# Tuning a minibinder for a J domain-containing protein

The target is a J domain-containing protein from Nitrososphaerota, possibly a single domain of it.

Target sequence: MYNENSLPNYYLILELTNDSSESEIKNQYRKLAKQYHPDRNKDSSEEKMAQINKAYEVLSDKKLKAEYDKFCKLL

Starting binder sequence: SNLTPAQRLQRIMEKLPEAFVRLRAARPGLSDLDAFKQAGRALPALGLADDPDAQKFKEELDKAKTLEEAKAVAKKLIAEIKKAQQ

Here is the predicted structure of the unmutated complex.
């Protein structure tokens, strides 16, 4: 899931928009983490779960999120 | 398990924002240009150590003297990814 400039779209990976609140990001992450838990689909679930975890790592941290939004605008 | 040319190039753009974001957040005084160049240097450690396209990308970023030059290096790679997907 990538934007127009071939960058990973962390909002799209979490099925969110870029104006989502911190609570919406947290709730959506919990939903997707349950859905794509490795016990359900080992190989494909592992790659998808890694994408979800990375997206949450960036979007849940105020500094990381700000820098991600900035990097997307730079390109 | 073999990646297409487009998929190999796409891995560079997948890892680049991860490196940039962490560098900028950890070092808020780092310029955008320096963060861009250091992100390119970090790519080998993010699973791209043996990728010749990632090495070339890093070398081109190292030569950039302005943010616009660094952006142009990334935009060139983006164009190559899009062409490889056709």
């Amino acid at each position: 899931m990538y934007n127009e400039n071939s960058l990973p779209n962390y909002y799209l990976i979490l099925e969110l928009t870029n104006d989502s609140s911190e609570s919406e990001i947290k709730n959506q992450y919990r939903k997707l983490a349950k859905q794509y838990h490795p016990d359900r689909n080992k190989d494909s679930s592992e790659e998808k779960m890694a994408q979800i975890n990375k997206a949450y790592e960036v979007l849940s941290d105020k500094k990381l999120k700000a820098e991600y939004d900035k990097f997307c605008k730079l390109l | 398990s073999n990646l297409t040319p487009a998929q190999r190039l796409q891995r560079i753009m997948e890892k680049l924002p991860e490196a940039f974001v962490r560098l900028r957040a950890a070092r808020p005084g780092l310029s955008d240009l320096d963060a861009f160049k250091q992100a390119g240097r970090a790519l080998p450690a993010l699973g791209l150590a043996d990728d010749p396209d990632a090495q070339k990308f890093k070398e081109e970023l190292d030569k950039a003297k302005t943010l616009e030059e660094a952006k142009a290096v990334a935009k060139k790679l983006i164009a190559e990814i899009k062409k490889a997907q056709q």

All structures and binding outcomes here are computed predictions, and none has been measured.

## Candidate 1

Is Met13Leu/Arg24Lys/Ile78Val likely to reinforce the binder's interaction with the target?

Result: No, it is likely undermined, so the starting design stays. Leu13 and Val78 still rest against target Leu7 and Asn5, respectively. However, Lys24 lacks arginine's salt bridge to target Glu67, and binder Lys71 loses its hydrogen bond to the backbone of target Leu74. No single substitution can be blamed.

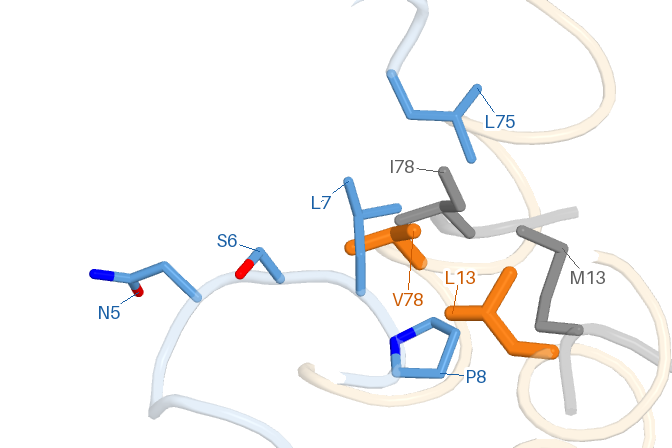
Met13Leu and Ile78Val near target Asn5 and Leu7, with old side chains gray, new ones orange and target residues blue. Here and below, any dashes link polar atoms that lie close in one sampled model; only those that persist from model to model count as bonds in the text.

## Candidate 2

Would the binder be expected to bind better or worse after Leu67Tyr/Lys71Ile/Lys82Glu?

Result: Far worse, and the candidate is dropped. It cannot be placed reliably on the target, so its contacts are unknown. The replaced lysines donate hydrogen bonds to the target backbone at Leu74 and Glu4, which isoleucine and glutamate side chains cannot do. That may contribute.

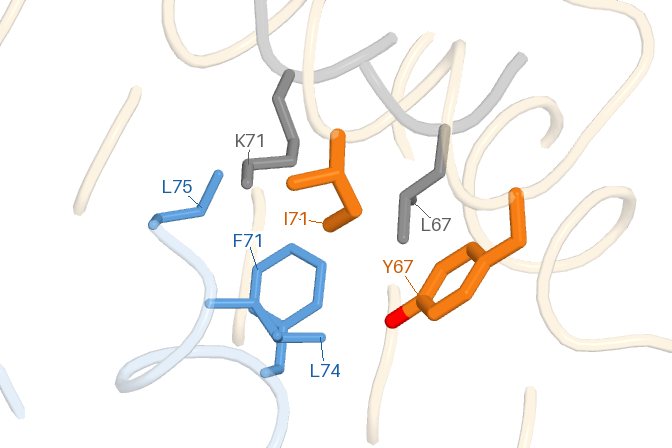
Lys71Ile and Leu67Tyr beside target Phe71, Leu74 and Leu75.

## Candidate 3

Is any binding penalty predicted from Glu18Trp/Phe20Ile/Phe36Val?

Result: Yes, a large one, and no trustworthy complex emerges. In the starting design, Glu18 forms a salt bridge with target Lys54, while the binder's Phe20 and Phe36 together cover target Phe71, Leu74 and Leu75. Removing the charge while shrinking this hydrophobic cover plausibly costs too much.

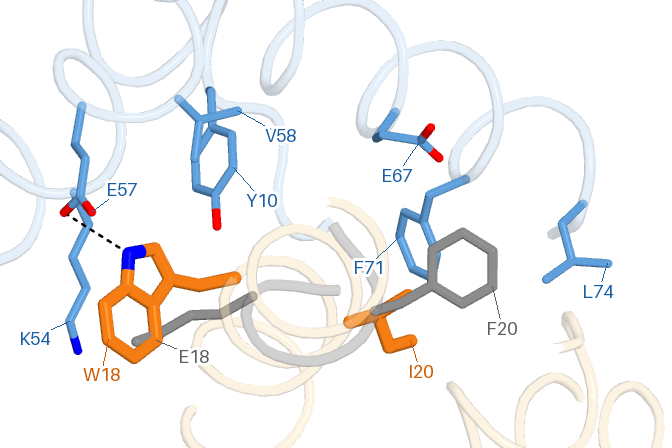
Glu18Trp and Phe20Ile with target Lys54, Phe71 and Leu74.

## Candidate 4

Is Pro17Tyr/Phe20Val/Ala74Trp predicted to bind better than, worse than or the same as the best design so far?

Result: Far worse. Tyr17 keeps proline's partners and adds target Tyr10 and Tyr68, and Trp74 meets target Phe71 and Leu75. Meanwhile, Val20 no longer reaches target Leu74, and binder Leu16 leaves target Phe71. The contacts do not readily explain so large a drop, though the bulky newcomers may fit with strain.

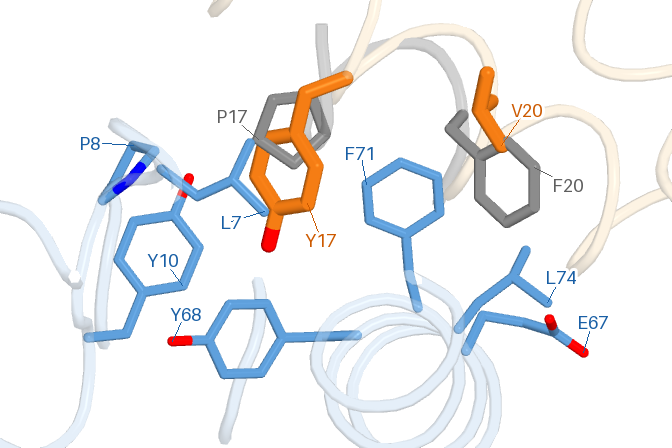
Pro17Tyr and Phe20Val among target Tyr10, Tyr68, Phe71 and Leu74.

## Candidate 5

Relative to the best design so far, is Ala25Gly/Lys71Asn/Lys82Glu modelled as a tighter or a looser binder?

Result: Much looser. Asn71 preserves the hydrogen bond to the backbone of target Leu74, but Glu82 loses the one to target Glu4, whose negative charge may also repel it. Binder Pro17 slips off target Leu7 and Pro8. Glycine could additionally destabilize the binder's first helix.

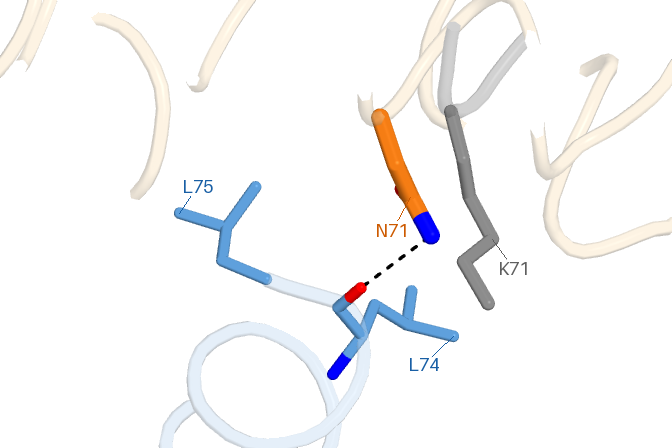
Lys71Asn next to target Leu74 and Leu75.

## Candidate 6

How does predicted binding shift, if at all, with Arg24Lys alone?

Result: It hardly shifts, and the starting design remains the best so far. Lys24 lies against target Glu67 without the salt bridge, but also avoids arginine's close approach to the positive target Lys70, so the effects may cancel. Candidate 1's penalty therefore probably involves its other substitutions.

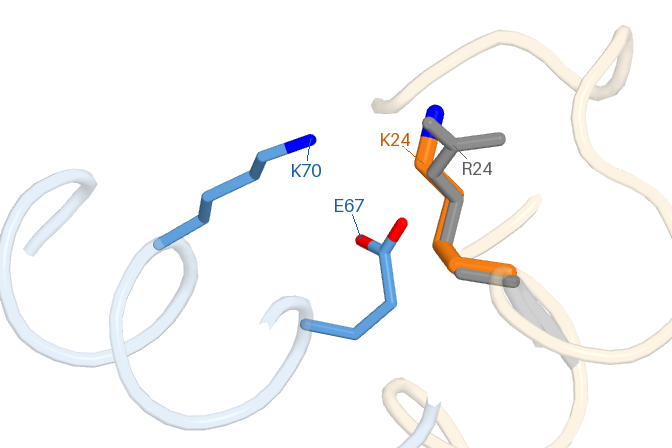
Arg24Lys with target Glu67 and Lys70.

## Candidate 7

Is the interaction likely to be reinforced by Glu18Trp/Phe20Arg/Ala25Tyr?

Result: No, it is likely to be severely undermined. Without a dependable bound structure, the cause is uncertain. The substitutions remove the acidic partner of target Lys54, put a charge by hydrophobic target Phe71, and add a large ring where alanine already grazes the target.

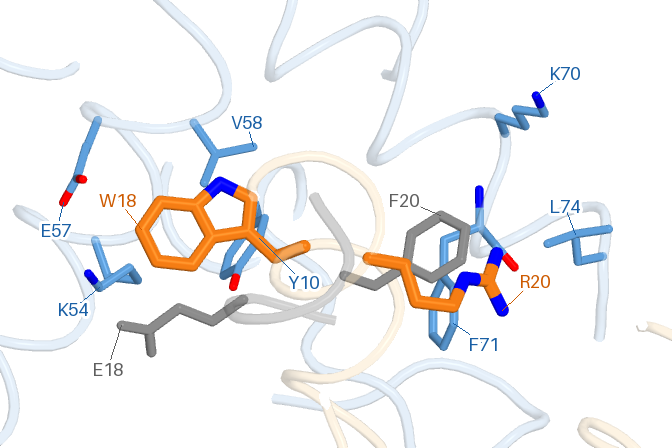
Glu18Trp and Phe20Arg, overlaid on the earlier design's pose, near target Lys54, Phe71 and Leu74.

## Candidate 8

Should we expect better or worse binding after Pro17Ser?

Result: Better, and this becomes the best design so far. Ser17 keeps target Phe71 but gives up Leu7 and Pro8, while binder Glu14 picks up Pro8 and binder Gln10 settles against target Ser6. These exchanges do not clearly explain the gain. Proline distorts helices, so removing it may let the first helix sit more comfortably.

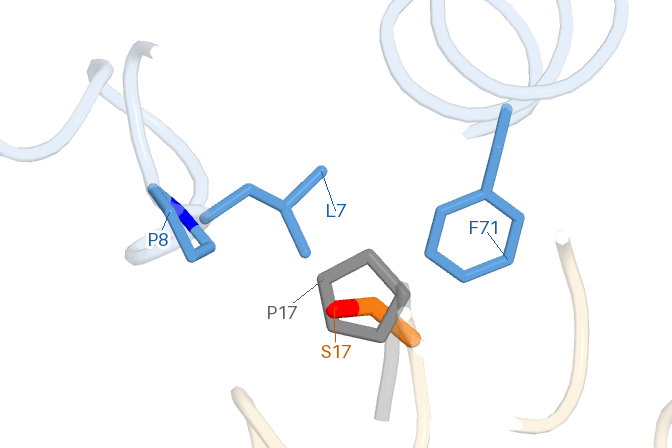
Pro17Ser beside target Leu7, Pro8 and Phe71.

## Candidate 9

Does Glu14Gln/Arg24Ala/Asp32Leu carry a predicted binding penalty?

Result: Yes, and it is set aside. Gln14 still touches target Pro8, but Ala24 and Leu32 forfeit salt bridges to target Glu67 and Lys70, respectively. Binder Glu18 also loses its bridge to target Lys54. Poorer charge pairing is a reasonable explanation.

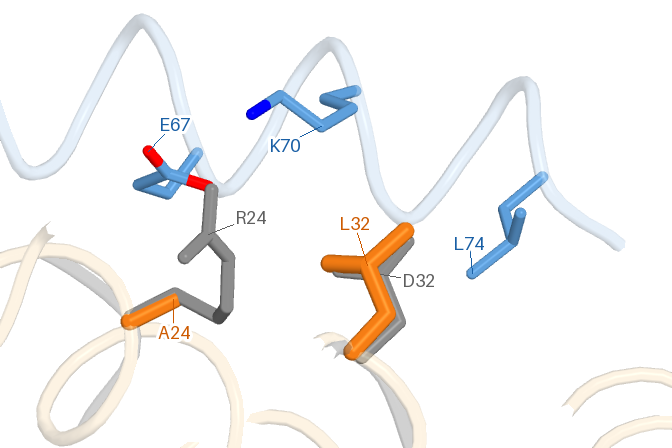
Arg24Ala and Asp32Leu near target Glu67, Lys70 and Leu74.

## Candidate 10

Is computed binding better, worse or the same with Gln10Leu/Ala25Met/Phe36Val?

Result: Far worse. Gln10 touches target Tyr2 and hydrogen-bonds to the backbone of Ser6, whereas Leu10 finds no lasting partner. Val36 falls short of target Phe71, and Met25 meets only target Lys63 and Leu64, as alanine does. The salt bridge from binder Arg22 to target Glu57 also disappears. Several of these losses may add up.

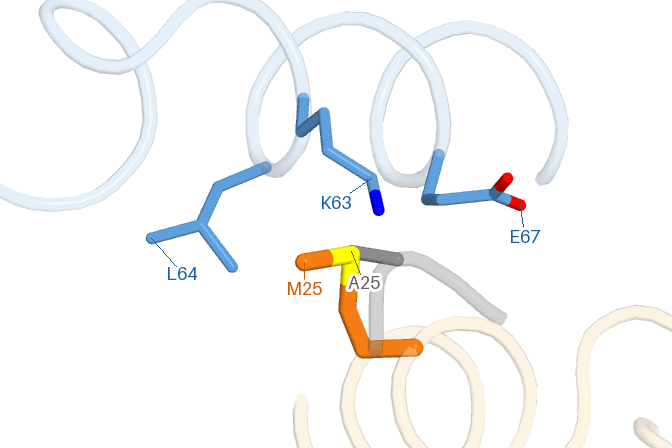
Ala25Met with target Lys63, Leu64 and Glu67.

## Candidate 11

Is Met13Gln predicted to bind more tightly or more loosely than the best design so far?

Result: More loosely. Gln13 stays against target Leu7 and even adds a hydrogen bond to its backbone, but binder Gln10 leaves target Tyr2 and Ser6 for Leu7. Methionine's nonpolar chain probably suits the leucine better, and the new bond may not repay the cost of burying an amide.

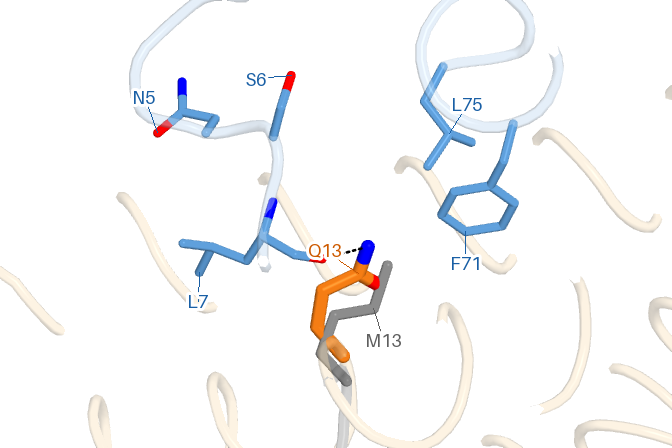
Met13Gln near target Asn5, Ser6 and Leu7.

## Candidate 12

Which way, if any, does modelled binding move with Arg24Asn/Ala25His/Ile78Thr?

Result: Sharply downward. Asn24 trades the salt bridge with target Glu67 for a hydrogen bond, His25 keeps alanine's contacts with target Lys63 and Leu64, and Thr78 gains a hydrogen bond to the backbone of target Asn5. The contacts leave the drop unexplained, though crowding at position 25 is possible.

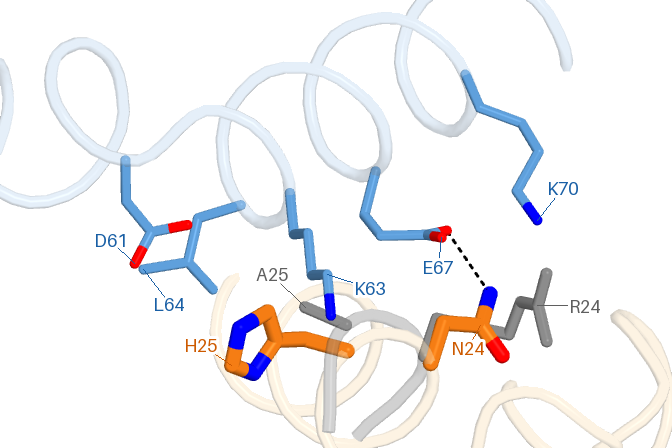
Ala25His and Arg24Asn by target Lys63, Leu64 and Glu67.

## Candidate 13

Is Phe20Tyr/Val21Arg/Ile78Asn likely to strengthen the interaction?

Result: No, it likely weakens it greatly. Tyr20 retains target Phe71, and Asn78 adds hydrogen bonds to target Glu4 and Ser6. Arg21 reaches target Val58 and hydrogen-bonds to Tyr10, but abandons valine's contacts with Leu64 and Phe71. Placing a charge in this largely hydrophobic patch may outweigh the new bonds.

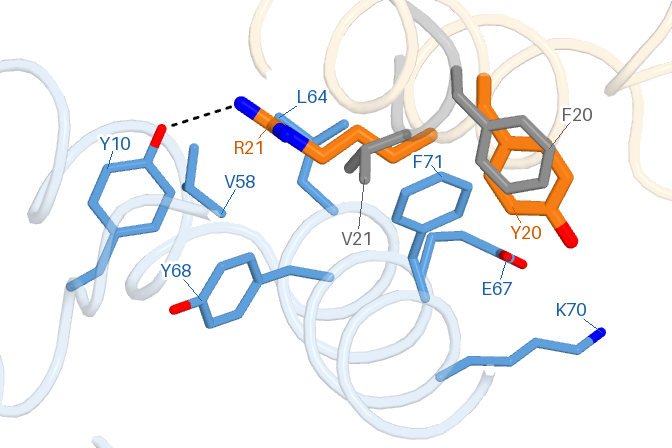
Val21Arg and Phe20Tyr among target Tyr10, Val58, Leu64 and Phe71.

## Candidate 14

Would predicted binding be better or worse after Ser17Met/Arg24Lys/Asp62Glu?

Result: Better, and all three substitutions carry forward. Where serine meets only target Phe71, Met17 also reaches Leu7, Pro8, Tyr10 and Tyr68. Lys24, earlier neutral on its own, stays against target Glu67, and Glu62 has no stable target contact. Met17 is thus the likeliest contributor, although it is not tested alone. Tyr17 reaches the same residues in candidate 4, so flexibility or the accompanying substitutions may make the difference.

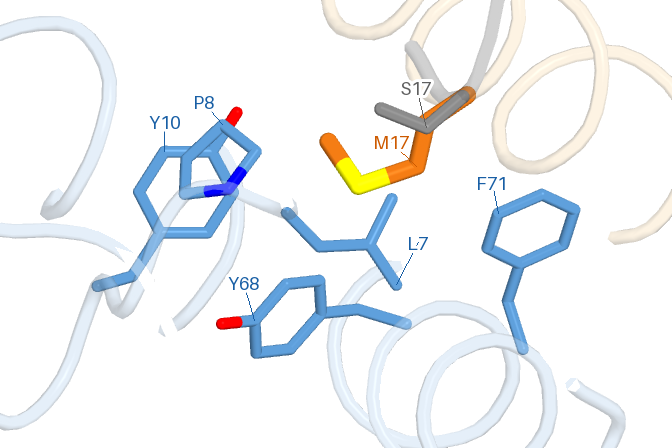
Ser17Met among target Leu7, Pro8, Tyr10, Tyr68 and Phe71.

## Candidate 15

Is there any computed binding penalty from Glu14Asp/Val21Ile/Ile78Thr?

Result: None; it brings a gain and becomes the best design so far. Asp14 keeps the hydrogen bond to target Tyr2 while leaving Pro8. Ile21 reaches target Val58 in place of Leu64, which binder Arg22 now covers. Thr78 adds a hydrogen bond to the backbone of target Asn5, as it also does in the unsuccessful candidate 12. The credit cannot be divided.

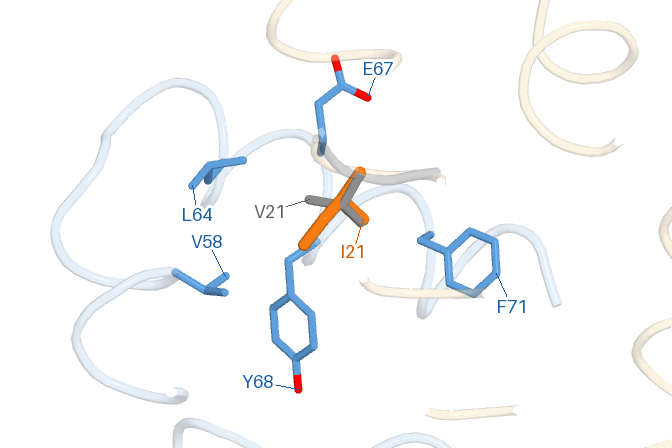
Val21Ile with target Val58, Leu64, Glu67 and Tyr68.

## Candidate 16

Is Glu18Asp/Asp32Arg/Ile81Val expected to bind better, worse or about the same?

Result: About the same, so it is not adopted. Asp18 maintains the salt bridge to target Lys54 with less surface contact, Val81 still touches target Ser6, and Arg32 leans on target Leu74, which aspartate only brushes. The main interactions appear to survive.

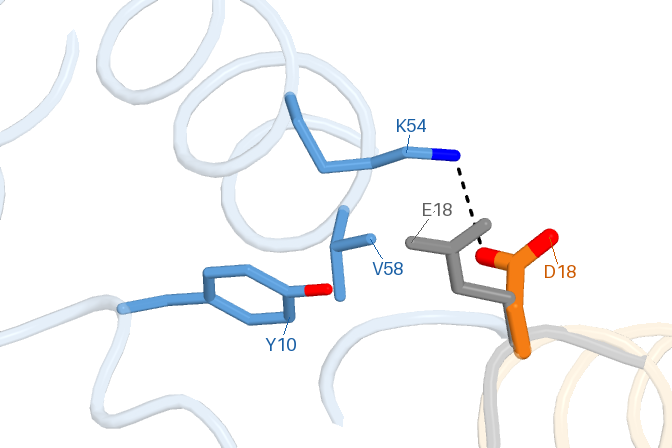
Glu18Asp near target Tyr10, Lys54 and Val58.

## Candidate 17

Compared with the best design so far, is Asp14Ile/Lys24Phe/Asp32Leu predicted to be tighter or looser?

Result: Much looser. Ile14 touches target Pro8 but cannot hydrogen-bond to Tyr2. Phe24 sets an uncharged ring against target Glu67, and Leu32 finds no consistent partner. Hydrophobic side chains seem poorly matched to these polar parts of the interface.

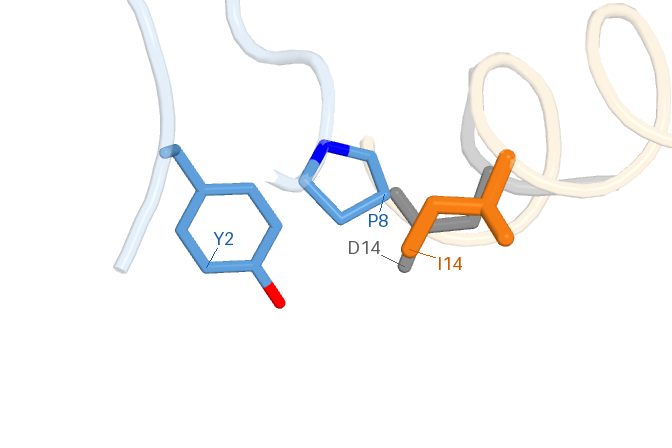
Asp14Ile beside target Tyr2 and Pro8.

## Candidate 18

How, if at all, does expected binding shift with Asp32Tyr/Lys71Arg/Ala74Met?

Result: It stays about level, and the substitutions are not kept. Tyr32 gains contact with target Leu74, and Met74 touches target Leu75 just as alanine does. Arg71 preserves the hydrogen bond to the backbone of target Leu74 but leaves Leu75. Small gains and losses may balance.

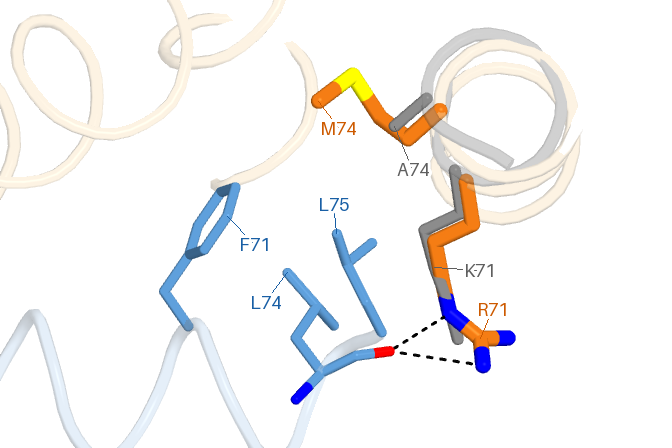
Lys71Arg and Ala74Met near target Phe71, Leu74 and Leu75.

## The final design

Candidate 15 is the best overall and is predicted to bind far better than the start. It accumulates the changes from candidates 8, 14 and 15, which amount to Glu14Asp/Pro17Met/Val21Ile/Arg24Lys/Asp62Glu/Ile78Thr.

Final binder sequence: SNLTPAQRLQRIMDKLMEAFIRLKAARPGLSDLDAFKQAGRALPALGLADDPDAQKFKEELEKAKTLEEAKAVAKKLTAEIKKAQQ

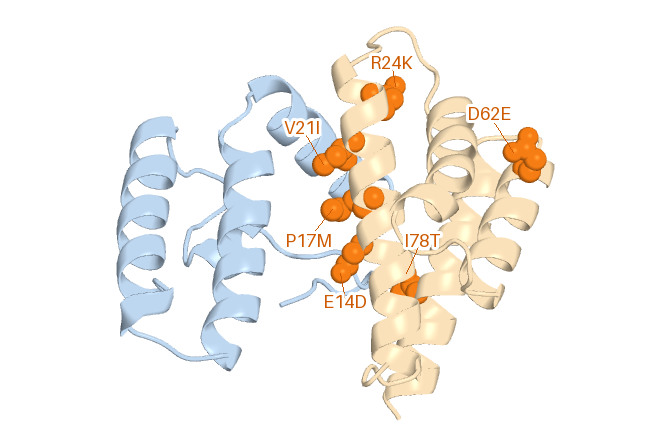
The final complex, with the target pale blue, the binder pale orange and side chains that differ from the start as orange spheres.

## What this target wants from a binder

The predictions favor a hydrophobic center carried mainly by the binder's first helix. Flexible Met17 fits among target Leu7, Pro8, Tyr10, Tyr68 and Phe71. Met13 covers target Leu7, branched Ile21 meets target Val58 and Tyr68, and Phe20 and Phe36 both lie against target Phe71.

Around that center, they favor matched polar groups: an acid at binder position 18 for target Lys54, Arg22 for target Glu57, and lysine or arginine at 24 beside target Glu67. An acid at 14 accepts a hydrogen bond from target Tyr2. Binder Gln10, Thr78, Lys82 and a lysine or arginine at 71 hydrogen-bond to the target backbone.

They disfavor proline at 17 and glutamine at 13, both compared through single substitutions. Evidence from combined substitutions is less certain, but argues against replacing Phe20, Phe36 or the small Ala25, putting arginine at 21, removing the charge at 14, 18 or 24, and reversing it at 82. Extra contacts alone do not ensure better predicted binding, so judge each side chain by how its size and chemistry suit the surface it meets.